Shaping an antibody against the RRM domain of SART3

The target is an RNA recognition motif (RRM) domain of human spliceosome associated factor 3: ITVFVSNLPYSMQEPDTKLRPLFEACGEVVQIRPIFSNRGDFRGYCYVEFKEEKSALQALEMDRKSVEGRPMFVSPCVD

The starting binder is an antibody Fv: VH: QVQLVQSGAEVKKPGASVKVSCKAFGYTFTDSWIHWVRQAPGQGLEWVGWILPDVGVTNYAQKFQGRVTMTRDTSISTAYMELSRLRSDDTAVYYCARALLQDVYLDIWGQGTMVTVSS VL: DIQMTQSPSSVSASVGDRVTIACRASESIDSYLNWYQQRPGKAPQLLIYAASILESGVPSRFSGSGSGTDFTLTINSLQPEDFATYYCQQSVSSPWTFGGGTKLEIK

Here is the predicted structure of the unmutated complex.
Amino acid sequence: ITVFVSNLPYSMQEPDTKLRPLFEACGEVVQIRPIFSNRGDFRGYCYVEFKEEKSALQALEMDRKSVEGRPMFVSPCVD
Amino acid sequence: QVQLVQSGAEVKKPGASVKVSCKAFGYTFTDSWIHWVRQAPGQGLEWVGWILPDVGVTNYAQKFQGRVTMTRDTSISTAYMELSRLRSDDTAVYYCARALLQDVYLDIWGQGTMVTVSS
Amino acid sequence: DIQMTQSPSSVSASVGDRVTIACRASESIDSYLNWYQQRPGKAPQLLIYAASILESGVPSRFSGSGSGTDFTLTINSLQPEDFATYYCQQSVSSPWTFGGGTKLEIK
Repeated sequence: ITVFVSNLPYSMQEPDTKLRPLFEACGEVVQIRPIFSNRGDFRGYCYVEFKEEKSALQALEMDRKSVEGRPMFVSPCVD
Repeated sequence: QVQLVQSGAEVKKPGASVKVSCKAFGYTFTDSWIHWVRQAPGQGLEWVGWILPDVGVTNYAQKFQGRVTMTRDTSISTAYMELSRLRSDDTAVYYCARALLQDVYLDIWGQGTMVTVSS
Repeated sequence: DIQMTQSPSSVSASVGDRVTIACRASESIDSYLNWYQQRPGKAPQLLIYAASILESGVPSRFSGSGSGTDFTLTINSLQPEDFATYYCQQSVSSPWTFGGGTKLEIK
């Protein structure tokens, strides 16, 4: 189960590394996939995949949490 | 200059669907969120949801979950909102509006599309 | 969802008057509060973001203040083009809820 994490600052360095401790507190993270432009610049959003659905549901509770001075948006990822 | 141009007015019967388009001009479409906001006649603004055109991810207000679908075609810089199982209280002007990726406000709005649902 | 309450729902005023419009959030939204102006028959236009920052091209007679739950929009020395409906909106989380609007009418 995947959540979409957005409204992260463009300036965030190593988004996978920075975000992993936050989301691993919810449960086992299978993958964090930050999205970059063709020039390699962070786009301010990523997909976070959890092993268990309950962990993803807990991650939704972090919606609007301040991260590096911005409200982080965490939403269900429907594909 | 920077603008969002929406498709024309629609008249629909209850139970039908409507699909409104919103074409972006003068900026890089994938560098923004597109939000949809509606306004029933004489009423206030109601947030419907957003789409992130770069990746196609959406988020809808719970009231519309299951009836609204937001899509986009990045090759023609166009966002779409489709609302199904229409009823008379869906009669409203539907606006698209953009937020640049690092902004949390809607700086450019489309002209609005009137959707009238009547039997 | 975060409810946004505007007051008053309408106000009558004259050119040159000072008007204040209030907006209250049902829970703290820090400073993630935007104001929009909507003239009759037109789409809304961004006026103020982050509670107090004027959008480019907005006259300095407009100002916004507040944080947390209580916010105000102030218009000093009303002009004829200011007669419109004003909406606040929170953007700290989805849904990005709007206030009910305040209609500013000429007296």

Antibody residues carry H: for heavy chain or L: for light chain, and target residues have no prefix. Numbering runs sequentially along each chain rather than following an antibody scheme. All structures and binding effects here come from a model's assessment of a predicted interface, with nothing measured.

The site spans the target's strands and neighboring loops. CDR-H2 covers the aromatic residues F4, Y45 and Y47, while H:D31 and H:D54 form salt bridges with R43. CDR-H3 reaches the loop from L8 to Y10, and the light chain meets R64, P71 and F73. Each mutant is compared with the reference, the best design so far.

The first mutant, H:L52→N, ranks far lower than the starting design. The leucine rests against F4 and Y45, whereas with asparagine the antibody cannot be placed confidently. A polar amide is probably a poor partner for these rings.

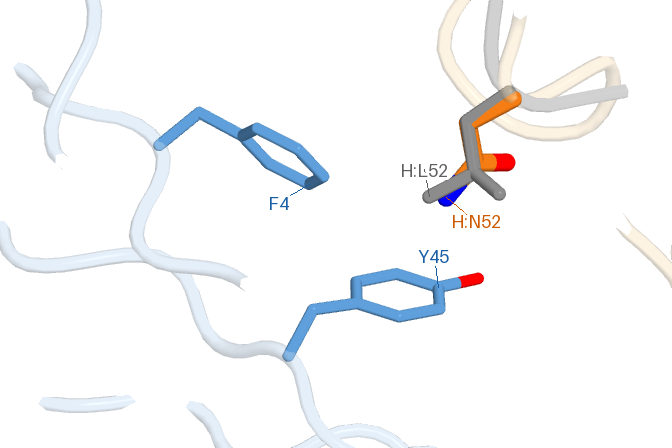
H:L52→N beside F4 and Y45, with the old side chain gray, the new one orange and target residues blue. Here and below, any dashes link polar atoms that lie close in one sampled model; the text counts only contacts that most of the models share.

Combining H:D54→N, L:Y32→F and L:S91→Y sharply reduces predicted binding, and no reliable pose emerges. The mutations remove the charge that pairs with R43, delete the hydroxyl that bonds to the G69 backbone, and add bulk near F73. Any of these could be responsible.

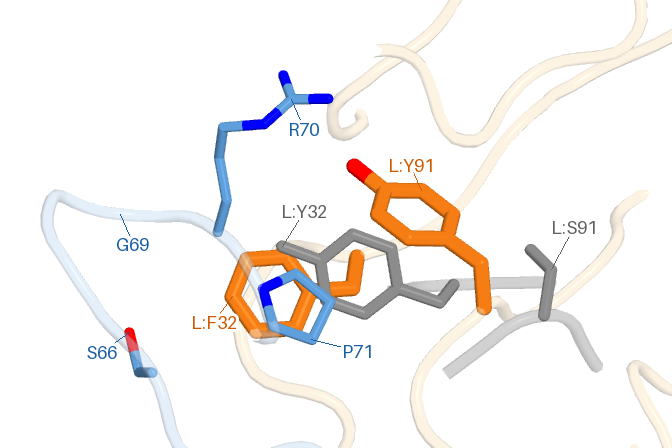
L:Y32→F and L:S91→Y with target residues S66, G69, R70 and P71.

Together, H:L52→A, H:T58→P and L:V92→Y are predicted to be very harmful. Alanine offers F4 and Y45 less surface, proline constrains the backbone near P76, and tyrosine needs more room than the valine lying against P71. The pose is uncertain, and the effects cannot be separated.

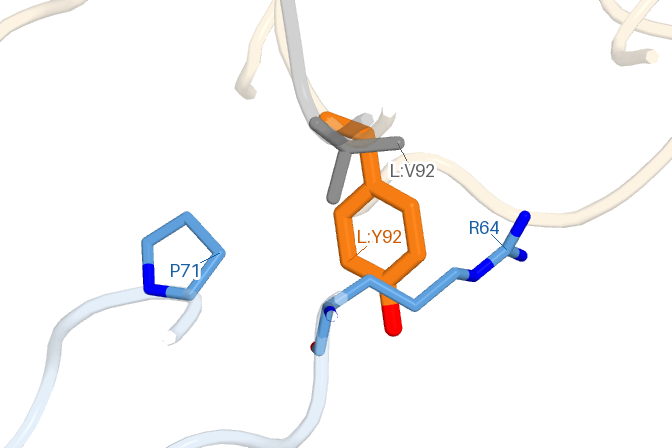
L:V92→Y, overlaid on the reference pose, near R64 and P71.

With H:T30→D alone, predicted binding falls steeply. The threonine in CDR-H1 hydrogen bonds to R43 through its backbone, which aspartate could also do, yet the mutant has no dependable pose. That contact does not explain the loss.

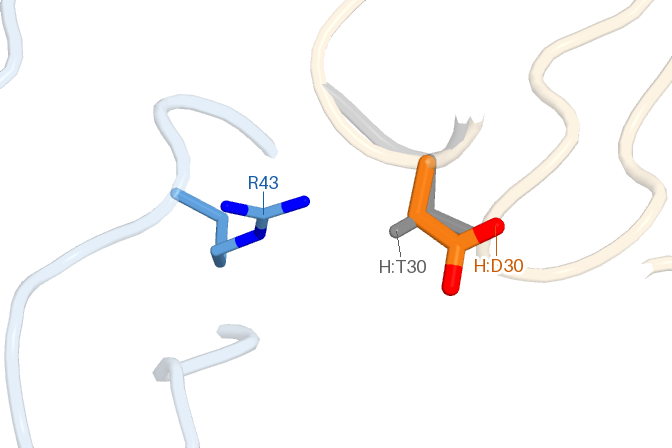
H:T30→D, overlaid on the reference pose, beside R43.

A mutant carrying H:T30→D, H:W33→F and H:A99→H ranks higher and becomes the reference. H:D30 keeps the backbone bond to R43, the smaller ring at H:33 only grazes S6 where tryptophan packed against it, and H:H99 gains a faint contact with F73. Packing of L:V92 against P71 and L:S93 against R64 is lost. No single mutation can take the credit, but H:T30→D, so damaging alone, evidently depends on its context.

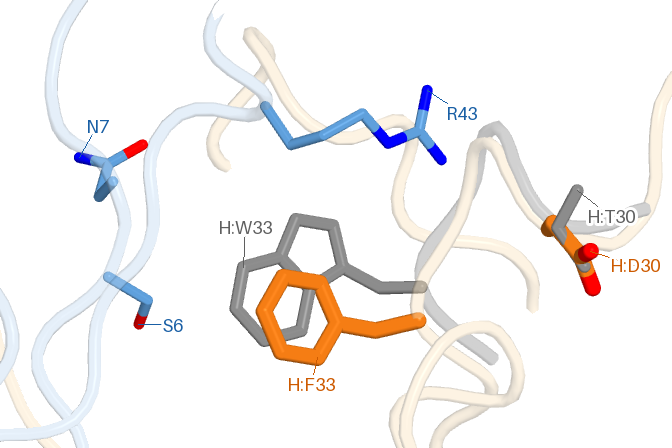
H:W33→F and H:T30→D with target residues S6, N7 and R43.

Predicted binding is greatly reduced by H:Q102→F, L:S28→Y and L:D30→E. In the reference, H:Q102 hydrogen bonds to the backbone of L8 and Y10, while R64 is held by the L:S28 backbone and a salt bridge from L:D30. The mutant sits differently, with H:F102 against I35 and S37, L:Y28 off the target and L:E30 brushing S11. Losing polar anchors on both chains may account for the move.

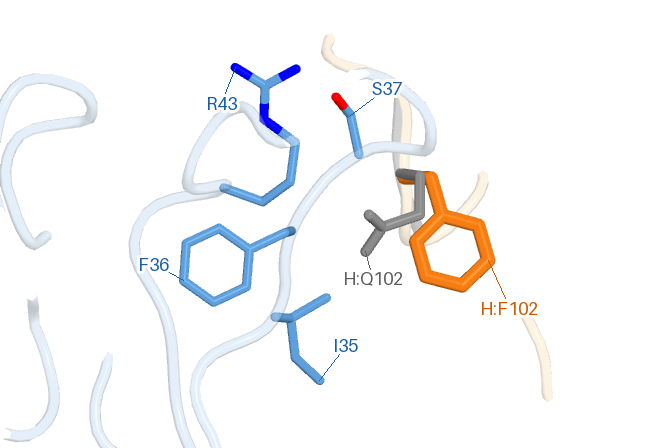
H:Q102→F near I35, F36, S37 and R43, with the reference overlaid on the mutant's pose.

H:D30→P is predicted to be harmful. The backbone bond to R43 survives, so the cause is not evident in the contacts. Proline may restrict the shape of CDR-H1 unfavorably.

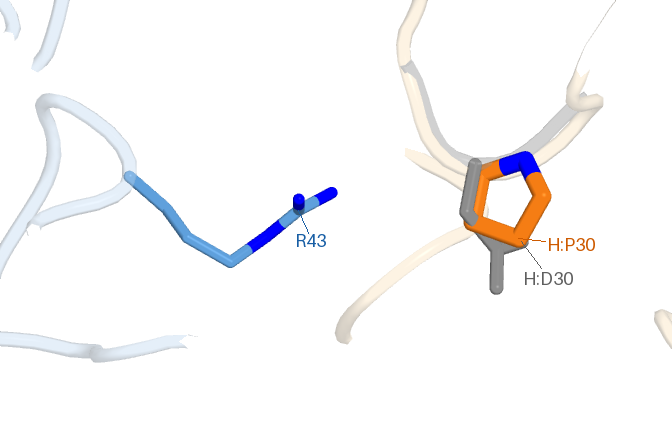
H:D30→P next to target residue R43.

In CDR-L1, L:I29→Q ranks lower. Isoleucine just reaches R64, while glutamine makes no lasting target contact. The neighboring L:S28 loses its backbone bond to R64, although L:S93 regains packing there. The hydrophobic isoleucine may serve mainly to hold its loop in position.

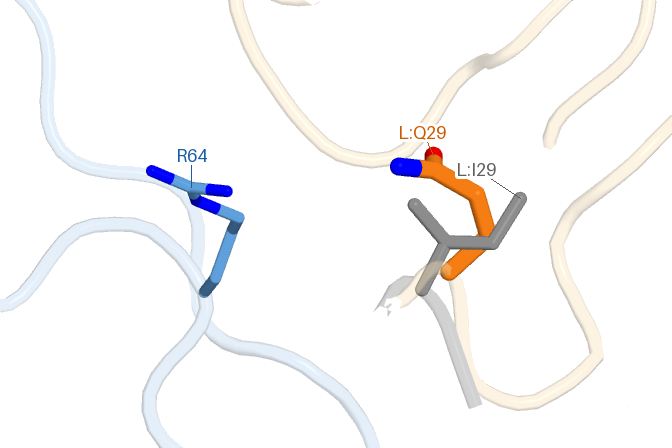
L:I29→Q with target residue R64.

The single mutation H:Q102→I strongly reduces predicted binding. Isoleucine still lies against Y10 and keeps its own backbone bond to R70, but the hydrogen bonds to the L8 and Y10 backbone disappear, along with packing against P9. This points to the glutamine's amide as the important feature, since a hydrocarbon side chain cannot satisfy a loop's exposed peptide groups.

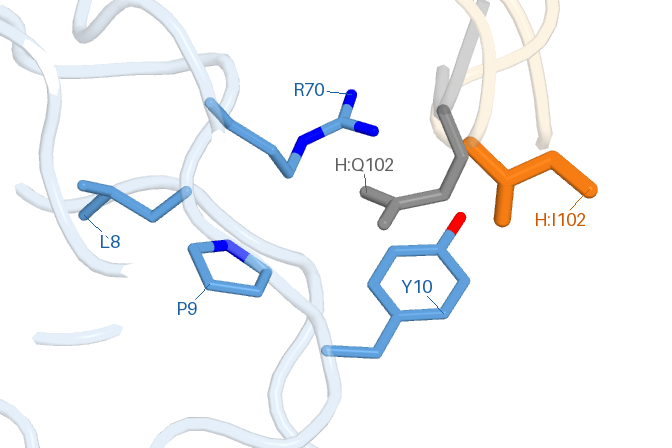
H:Q102→I among L8, P9, Y10 and R70.

H:L52→R, L:D30→Y and L:S93→V give a mutant that ranks far lower. It has no trustworthy pose, so only the old contacts offer clues. Arginine brings positive charge to the F4 and Y45 patch near R43, tyrosine gives up the salt bridge to R64, and valine removes a hydroxyl close to D63.

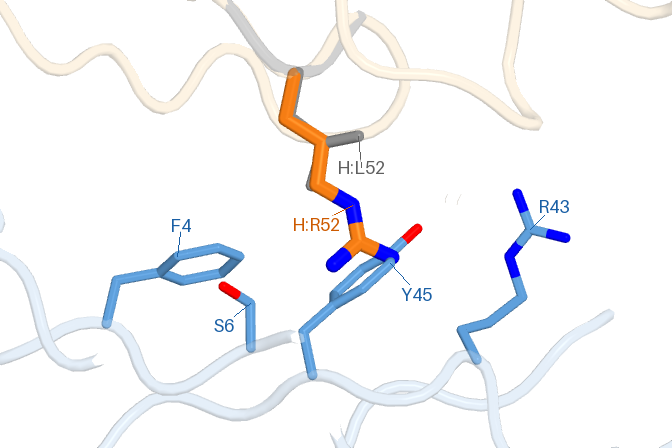
H:L52→R, overlaid on the reference pose, with F4, S6, R43 and Y45.

The combination of H:V57→I, H:D103→G and L:I29→V is predicted to do considerable harm. The contacts change too little to explain it: H:I57 still covers F4 and Y47, L:V29 still skims R64, and H:G103 stays near N7, losing only a light touch on R70. One possibility is that glycine loosens CDR-H3 right beside H:Q102.

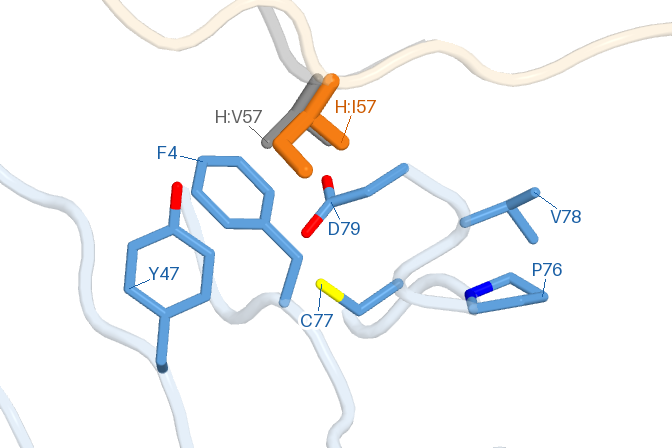
H:V57→I with F4, Y47 and the target stretch from P76 to D79.

Predicted binding is reduced with L:V92→F. Both side chains lie against R64. Nearby, L:S93 and L:S94 gain hydrogen bonds to D63 and L:S93 packs against R64, but L:S28 loses its backbone bond to that arginine. The larger ring may disturb the fit around R64 in a way the added contacts do not repay.

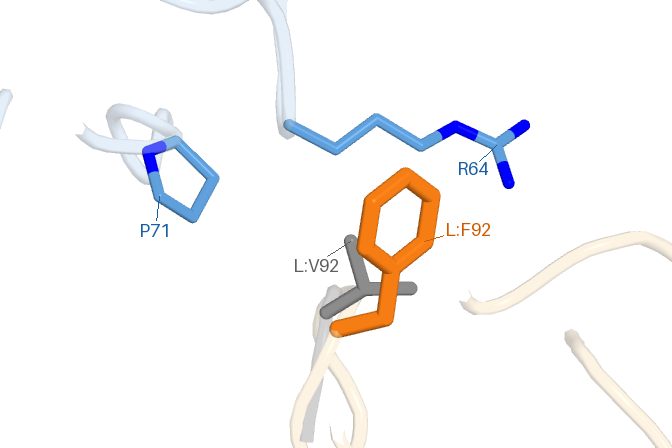
L:V92→F beside R64 and P71.

In CDR-H3, H:V104→L improves predicted binding and is carried forward. Valine makes only glancing contact with N7 and F73, whereas leucine settles against P71 and F73. Its longer reach appears to fill a gap over this hydrophobic surface.

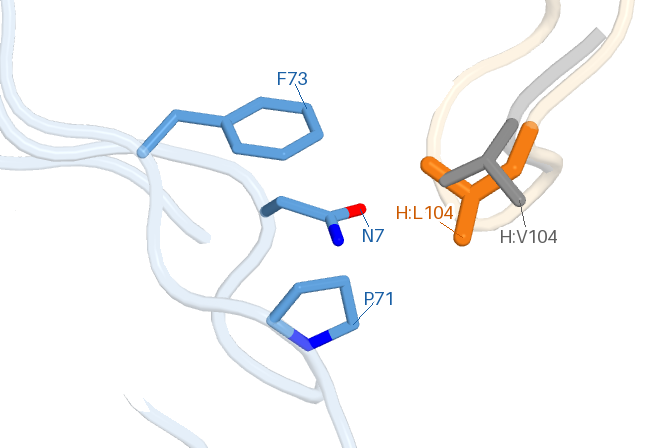
H:V104→L with target residues N7, P71 and F73.

A mutant with H:D54→M, H:Q102→E and H:L104→Q ranks far below the new reference. It docks differently: H:M54 is barely in reach of Y47, H:E102 meets S37 and N38, and H:Q104 bonds to Y10 and R43. These positions previously supplied a salt bridge to R43, bonds to the L8 and Y10 backbone, and cover for P71 and F73. The new contacts seem a poor exchange.

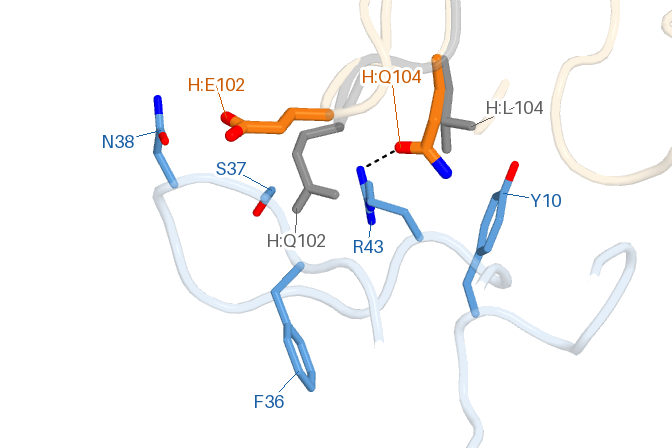
H:Q102→E and H:L104→Q near Y10, S37, N38 and R43, with the reference overlaid on the mutant's pose.

H:L52→M reduces predicted binding. Methionine contacts F4 and Y45 just as leucine does and, unlike asparagine earlier, leaves a recognizable interface. Hydrophobicity therefore seems only part of the requirement, and the branched, less flexible leucine may fit the rings better.

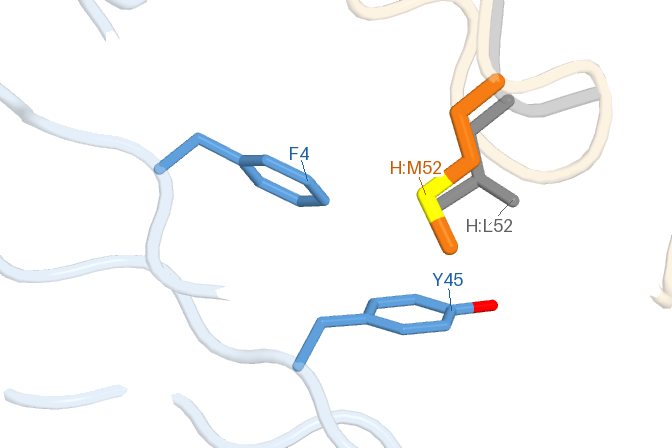
H:L52→M beside F4 and Y45.

Introducing H:D30→M, H:D54→N and L:S91→N is predicted to be highly harmful. The antibody shifts, H:M30 loses contact with R43, and H:N54 trades R43 and Y45 for a slight touch on Y47. L:N91 leaves the edge of F73 and bonds to Y10 through its backbone. Every mutant lacking H:D54 fares badly, which suggests its charge matters, though it is never changed alone.

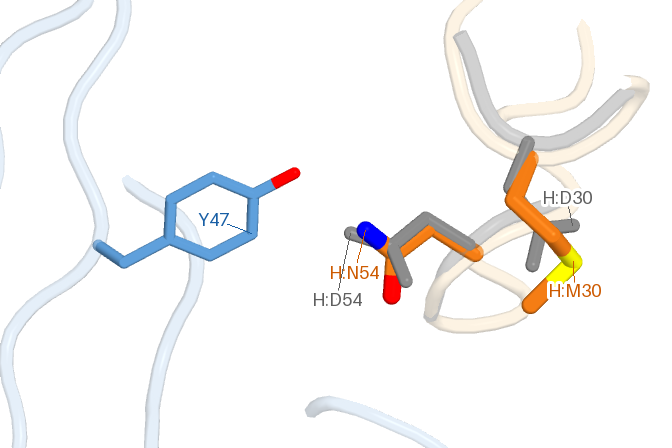
H:D54→N and H:D30→M with Y47, the reference overlaid on the mutant's pose.

In CDR-L3, L:P95→T ranks higher and is kept. Neither residue makes steady contact with the target, but L:S93 and the L:S94 backbone gain hydrogen bonds to D63, and the framework residue L:I2 now rests against R64. Removing the proline plausibly frees the loop to bring its serines toward D63.

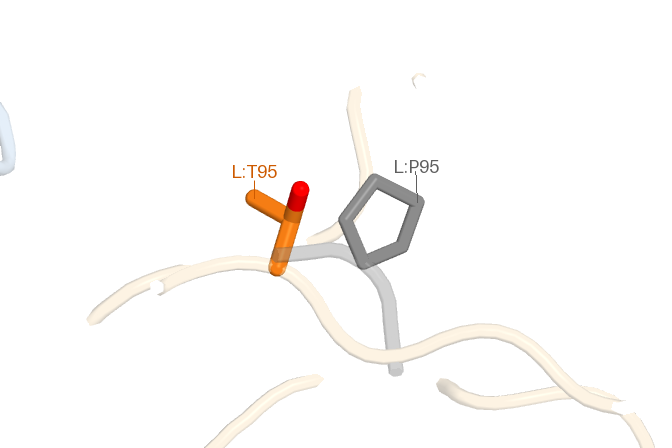
Close-up of L:P95→T in the antibody.

The best design combines H:T30→D, H:W33→F, H:A99→H, H:V104→L and L:P95→T. It ranks far higher than the start and has a confidently predicted interface.

Its sequence is: VH: QVQLVQSGAEVKKPGASVKVSCKAFGYTFDDSFIHWVRQAPGQGLEWVGWILPDVGVTNYAQKFQGRVTMTRDTSISTAYMELSRLRSDDTAVYYCARHLLQDLYLDIWGQGTMVTVSS VL: DIQMTQSPSSVSASVGDRVTIACRASESIDSYLNWYQQRPGKAPQLLIYAASILESGVPSRFSGSGSGTDFTLTINSLQPEDFATYYCQQSVSSTWTFGGGTKLEIK

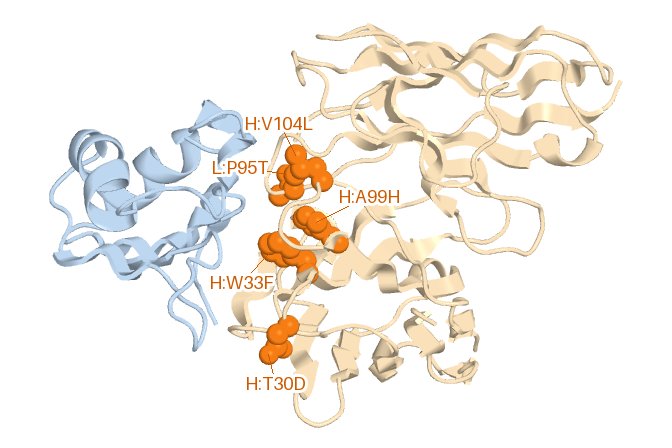
The final complex, with the target pale blue, the antibody pale orange and the mutated side chains as orange spheres.

Against this target, the predictions favor well-fitted hydrophobic side chains over the strands. H:W50, H:L52, H:V55 and H:V57 cover the patch of F4, Y45 and Y47, with leucine preferred at H:52. H:L101 meets Y10 and Y45, and leucine at H:104 reaches P71 and F73 better than valine does. Around that core they favor specific polar partners: glutamine at H:102 for the L8 and Y10 backbone, acids at H:31 and H:54 for R43 and at L:27 for R64, and serines at L:93 and L:94 for D63, helped by threonine at L:95.

They disfavor a polar residue at H:52 or L:29, a hydrophobic one at H:102, proline at H:30 and an aromatic ring at L:92. Aspartate at H:30 is favored only in the company of H:F33 and H:H99, so those mutations are best carried as a set.